Biochemist: What surface of the target, a host attachment family protein from Hyphomonas sp., does the binder cover?

Structural biologist: Mainly a charged stretch of strand, plus nearby loop and helix residues. All structures and binding effects here are computed, not measured.

Biochemist: The target sequence is MKLKTGTWVLVADGGRGIIFENEGTAAAPKLKIVRDYDEPHARNSDLGEDKPPRAFSPADGRRASLEGTDLHQVAEDRFINRIAHDLSEAAARNAFRELVVAASPNALGTFRKAARAELSDRVVIWLDKDLTKHPVAGITAAVIKALEDSTSG

The starting binder, an 88-residue minibinder, is MTEKELEDQLQALKAIALQKAYDRAEAEGISPELAQEFMSVTRKAFRENLKVAEDLIRRGASKEELLAFTDRLVDESLEKAKEIKAAQ

Co-folded model of the target and the binder:
């Protein structure tokens, strides 16, 4: 499998998402940024700013655990659901034919659940790797390697 | 202008700024560590200047003005990223 011209690539974790398009050829890929999602409030430190620290919450550990865990997971799920919604709209407009998805484990699971059939049918590779902190050259190399490995079956 | 149209234009402007940073990092042979810092600083700078970007879009700023905004933001972000890495 090759990274065809016009293929979109999503790299994501719970607080960062980047959508690329390959404007190059399969032999000479050139990923260009289409959208960049940055959700500063999805990170643990951001969600904790407006609430009491767990250490001095008057409620027992159940309340503090519920606020910290549920709020962070809810924010991350909302973030990934937004990306999936945007990609579903783009798929409906035929902005891309094929999609590569690379995401951290939790983000990947959330995205797969949120992706409707018309979006998920376009996904050629589900890569369980958080590439959001890699340079574009590194992302390109990881995607090419994953596509090459997927044809070995 | 609808809120969706504004968000789409802001995302397009952000994508332009980040693509310029990626292209510059490649053209200058910037190390992966500095390039990562450069991208991080550029995202932060865009968030900190979101109101400026919004005002430019709402007042119908020309394509040239919008591109000049992204150029300045990217240039300043690279200099800041170098300062951060030099301090480490």

The first candidate has methionine in place of Gln11, which lies against target Arg35 from helix 1, and alanine in place of Ser77, which has no steady contact. Is predicted binding weaker or stronger?

Structural biologist: Much stronger, making this the running best. Met11 touches both Arg35 and Tyr37 of the target. Its flexible, nonpolar chain probably suits that surface, although Ala77, still without contacts, may contribute.

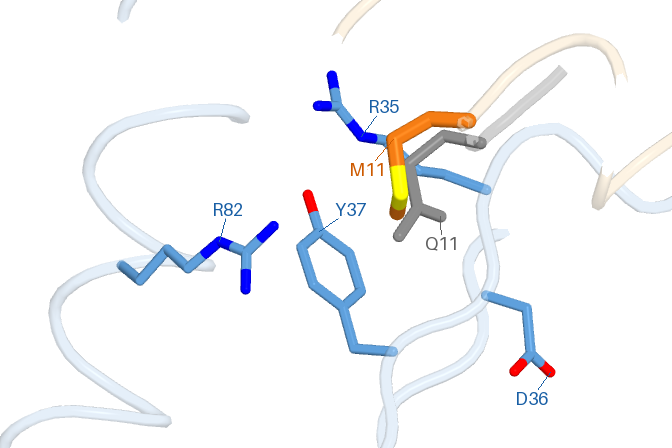
Methionine in place of Gln11 near target Arg35 and Tyr37, with old side chains gray, new ones orange and target residues blue. Only one of the repeated predictions is pictured each time, with dashes for its possible hydrogen bonds; the text counts only contacts that most of the models share.

Biochemist: Categorise leucine in place of Met11 with glutamate in place of Gln19, which touches target Lys32 and hydrogen-bonds to the target's Ile33 backbone: affinity-enhancing, reducing or neutral?

Structural biologist: Strongly affinity-reducing, by prediction. No reliable binding arrangement emerges. Branched leucine may fit poorly, or glutamate may miss glutamine's hydrogen-bond donor.

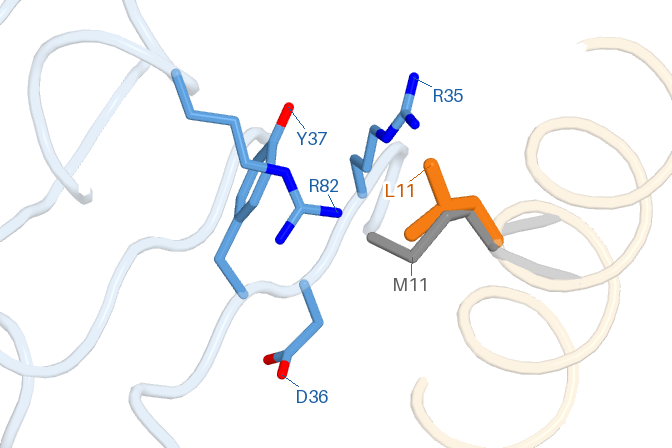
Leucine in place of Met11, overlaid on the earlier pose, near target Arg35 and Tyr37.

Biochemist: Next come leucine in place of Lys4, salt-bridged to target Glu89, and isoleucine in place of helix 2's Arg43, salt-bridged to target Asp36 near target Arg16. Does this candidate bind less well than the running best?

Structural biologist: Yes, far less well in the prediction, with its placement uncertain. Neither hydrocarbon side chain can form a salt bridge, a likely cause.

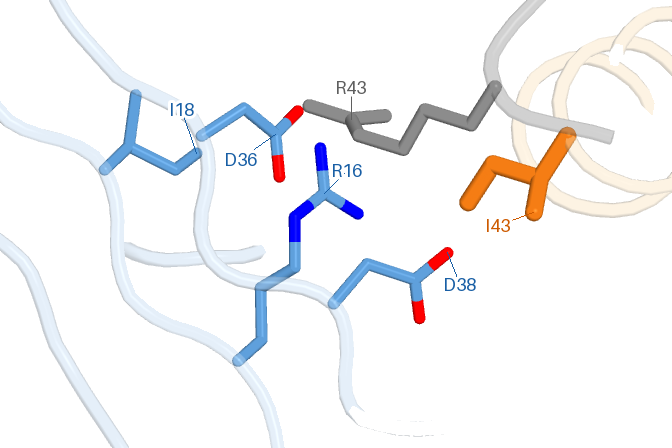
Isoleucine in place of Arg43, near target Arg16 and Asp36.

Biochemist: With tryptophan in place of Gln19 and aspartate in place of Arg43, changing the contacts to target Ile33 and Asp36, would the binder lose grip?

Structural biologist: Yes, its predicted grip loosens greatly, leaving no trustworthy pose. Tryptophan may be too bulky, and aspartate would face a like charge in target Asp36.

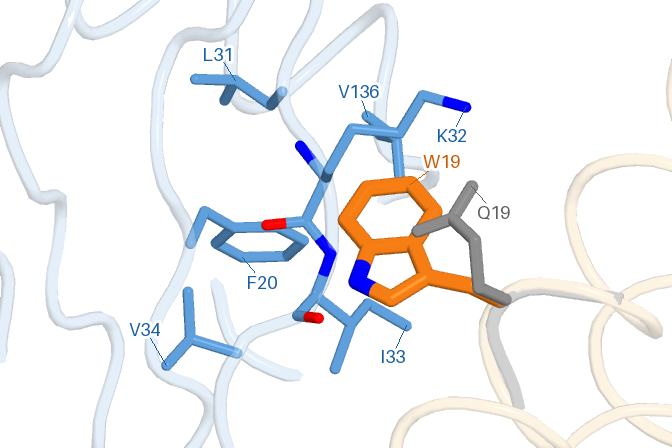
Tryptophan in place of Gln19, overlaid on the earlier pose, near target Lys32 and Ile33.

Biochemist: Weaker or stronger: valine in place of Ala15, against target Ile33, with phenylalanine in place of Tyr22, against target Val136?

Structural biologist: Weaker, as modelled. Both keep those contacts and Val15 also reaches target Arg35, but binder Glu7 and Asp8 lose salt bridges to target Arg82 and Arg35. Valine's extra bulk may nudge helix 1.

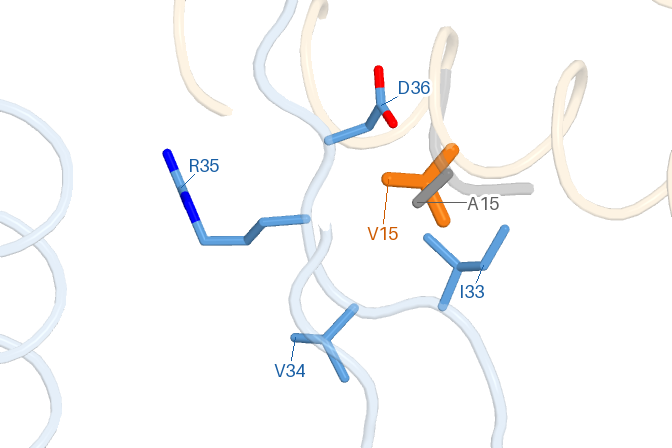
Valine in place of Ala15, near target Ile33 and Arg35.

Biochemist: How would you categorise aspartate in place of Pro32, which has no steady contact, with leucine in place of Gln36, which grazes target Lys133?

Structural biologist: Affinity-enhancing in the prediction, so it becomes the running best. Both new residues meet target Pro135, although binder Ala15 loses its hold on target Ile33. Helix 2 plausibly gains a foothold on that loop.

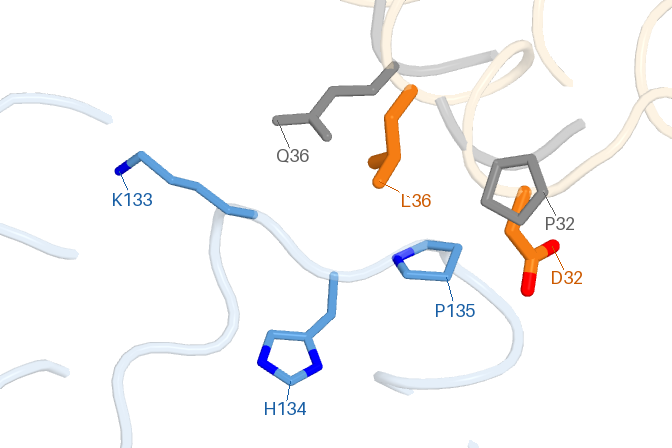
Aspartate in place of Pro32 and leucine in place of Gln36, near target Lys133, His134 and Pro135.

Biochemist: Take leucine in place of Met39, which brushes target Ile33, and glutamate in place of Asp75, which has no steady contact. Does it bind less well?

Structural biologist: No, about as well, by prediction, so the running best stands. Neither new residue steadily touches the target, suggesting these conservative mutations are peripheral.

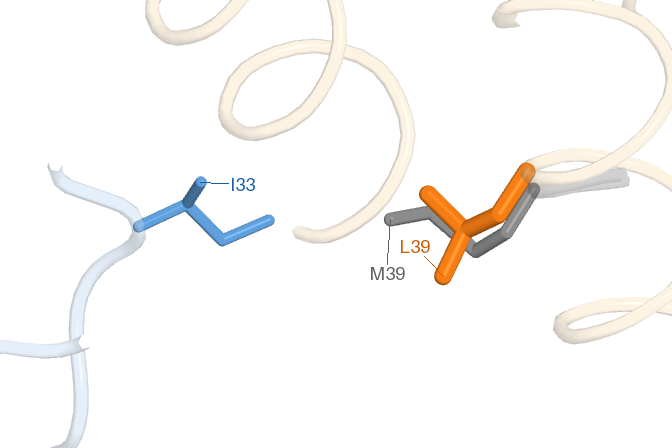
Leucine in place of Met39, near target Ile33.

Biochemist: Would grip suffer with tyrosine in place of Gln19, beside target Lys32 and Ile33, and glutamine in place of Arg47, which salt-bridges target Asp38 and touches target Pro40?

Structural biologist: Yes, the computed grip loosens sharply, and docking is uncertain. The ring may crowd the strand, while neutral glutamine forfeits the salt bridge.

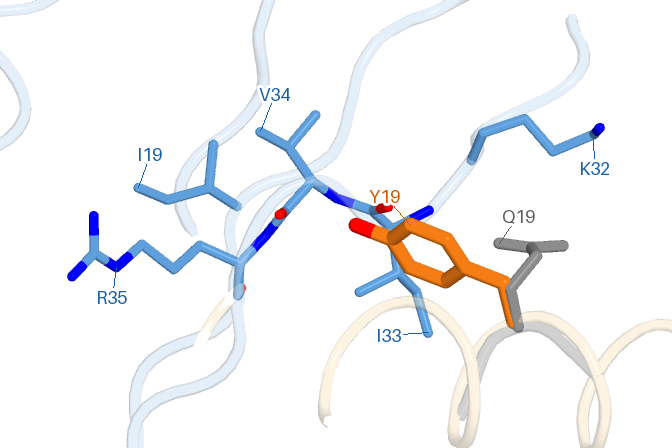
Tyrosine in place of Gln19, overlaid on the earlier pose, near target Lys32 and Ile33.

Biochemist: Weaker or stronger: glutamine in place of Arg43 and valine in place of Arg47, the partners of target Asp36 and Asp38?

Structural biologist: Far weaker in the model, with no dependable placement. Leaving both aspartates without their arginines is the likely cost.

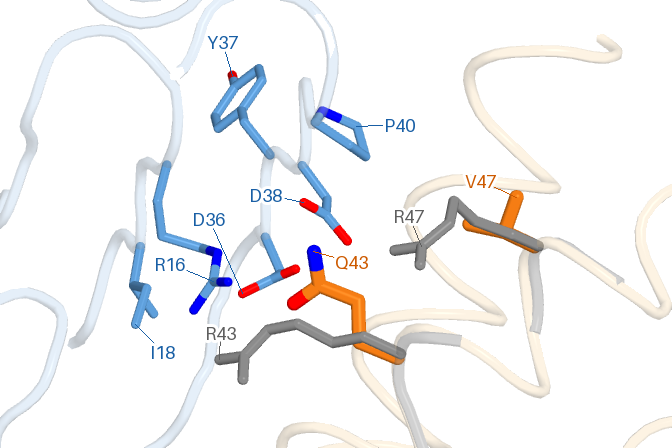
Glutamine in place of Arg43 and valine in place of Arg47, overlaid on the earlier pose, near target Asp36 and Asp38.

Biochemist: Categorise leucine in place of Ala15, now just skimming target Ile33 through Arg35, with valine in place of Gln19, hydrogen-bonded to that strand.

Structural biologist: Predicted to be strongly affinity-reducing, with the pose unresolved. Leucine may lack room, and valine's side chain cannot hydrogen-bond.

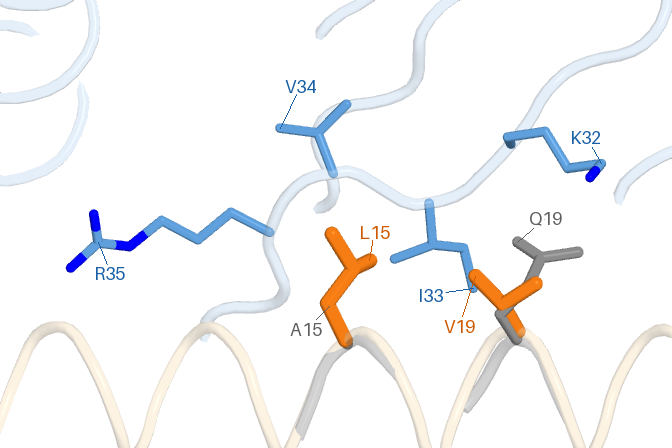
Leucine in place of Ala15 and valine in place of Gln19, overlaid on the earlier pose, near target Lys32 through Arg35.

Biochemist: Consider arginine in place of Lys14, which salt-bridges target Asp36 and hydrogen-bonds to its backbone, with aspartate in place of Gln19, beside target Lys32 and Ile33. Does it bind less well?

Structural biologist: Yes, predicted binding is far poorer. Yet the old contacts persist, Arg14 adds a salt bridge to target Asp38, and Asp19 also rests against target Ile33. The contacts don't explain this result.

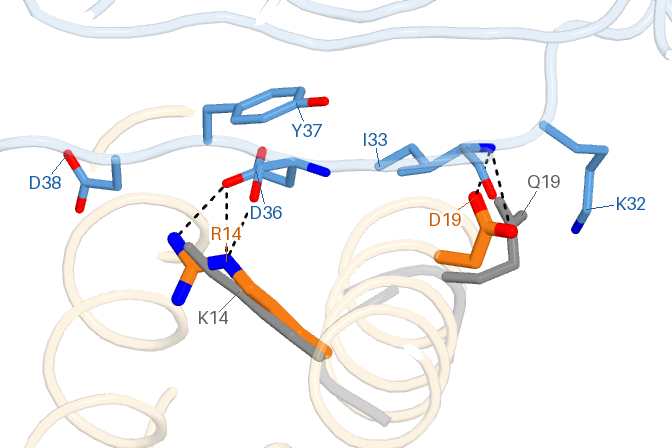
Arginine in place of Lys14 and aspartate in place of Gln19, near target Ile33, Asp36 and Asp38.

Biochemist: Would it lose grip with alanine in place of Leu10, which has no steady contact, and lysine in place of Arg43, which touches target Arg16 and Asp36?

Structural biologist: Yes, the expected grip loosens greatly. Lys43 keeps the salt bridge to Asp36 but leaves Arg16. Arginine's broad head may matter beyond its charge, or Ala10, still without contacts, may destabilise the binder.

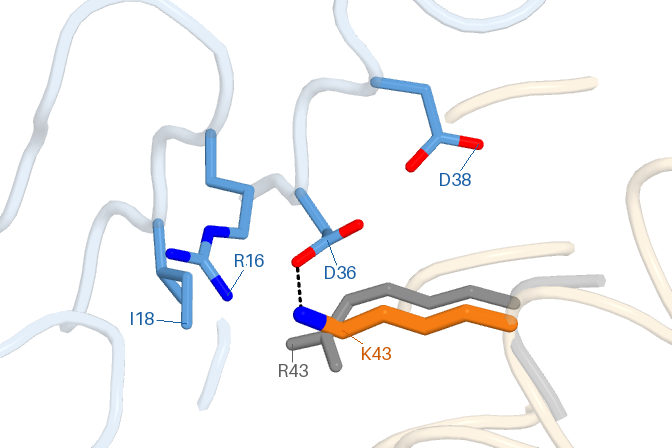
Lysine in place of Arg43, near target Arg16 and Asp36.

Biochemist: Weaker or stronger: asparagine in place of Gln19, beside target Lys32 and Ile33, with glutamate in place of Ala35, which has no steady contact?

Structural biologist: Stronger by prediction, giving a new running best. Asn19 keeps the backbone hydrogen bond and nestles against Ile33, as do binder Ala15 and Leu18. Glu35 touches target Pro135 and hydrogen-bonds to the target's Val136 backbone. A closer fit or that new anchor could be responsible.

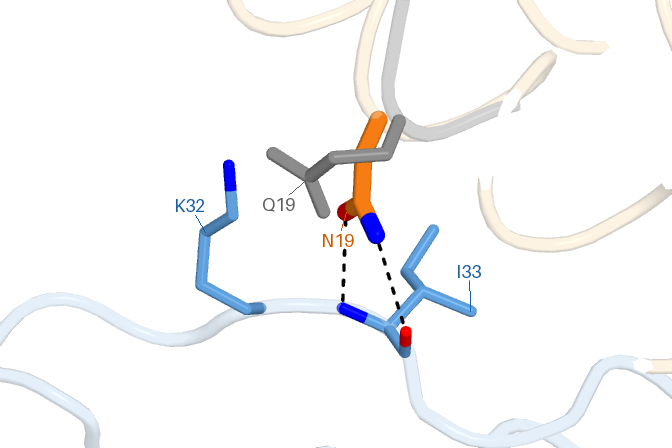
Asparagine in place of Gln19, near target Lys32 and Ile33.

Biochemist: Categorise lysine in place of Leu36, now against target His134 and Pro135, with lysine in place of Leu66, which has no steady contact.

Structural biologist: Roughly affinity-neutral as computed, so neither is kept. Lys36 only grazes target Lys133, and Lys66 makes no lasting contact. Leucine's packing on the loop appears dispensable here.

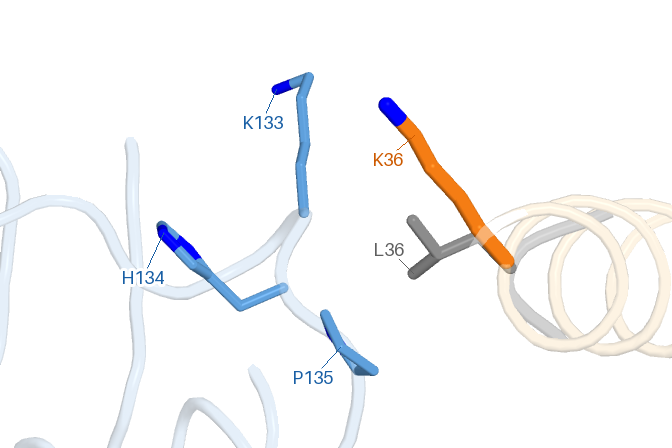
Lysine in place of Leu36, near target Lys133, His134 and Pro135.

Biochemist: What about asparagine in place of Glu35, bonded to target Val136, and glutamate in place of Arg43, paired with target Asp36? Does it bind less well?

Structural biologist: Yes, far less well in the prediction, with no convincing pose. Glutamate probably repels Asp36, and the shorter asparagine may not reach the loop.

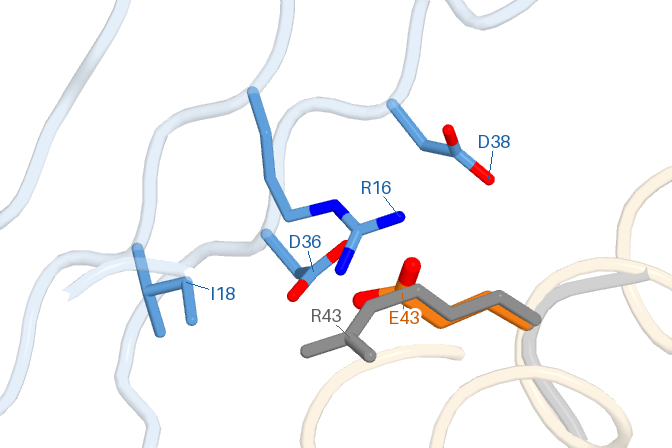
Glutamate in place of Arg43, overlaid on the earlier pose, near target Arg16 and Asp36.

Biochemist: Which design is best overall?

Structural biologist: The one carrying Met11, Asn19, Asp32, Glu35, Leu36 and Ala77. Its modelled interface is confident, and its predicted binding far exceeds the starting binder's.

Its sequence is MTEKELEDQLMALKAIALNKAYDRAEAEGISDELELEFMSVTRKAFRENLKVAEDLIRRGASKEELLAFTDRLVDEALEKAKEIKAAQ

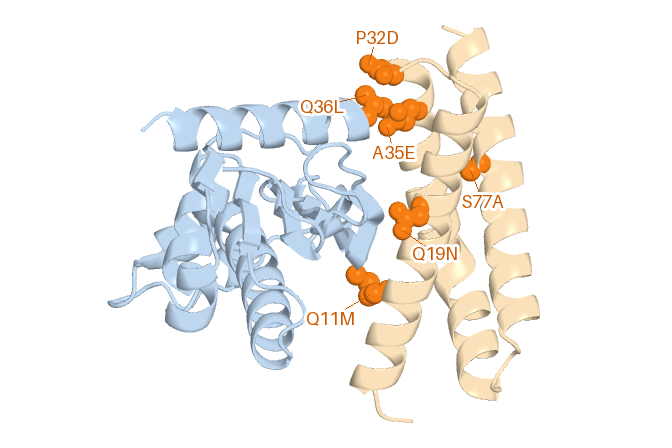
The final complex, target pale blue and binder pale orange, with side chains that differ from the start as orange spheres.

Biochemist: What does this target want from a binder?

Structural biologist: Mutations came in pairs, so individual roles are inferred. The predictions favor positive binder residues facing the target's aspartates: Lys14 and Arg43 at Asp36, and Arg47 at Asp38. Along helix 1 they favor flexible, nonpolar Met11 against target Arg35 and Tyr37, a small residue at 15, and a neutral amide at 19 bonding to the target's Ile33 backbone. On helix 2 they favor Asp32 and Glu35 reaching the target's loop around Pro135, with some freedom at 36. They disfavor replacing either arginine, even with lysine at 43, enlarging Ala15, and putting acidic, aromatic or branched nonpolar side chains at 19.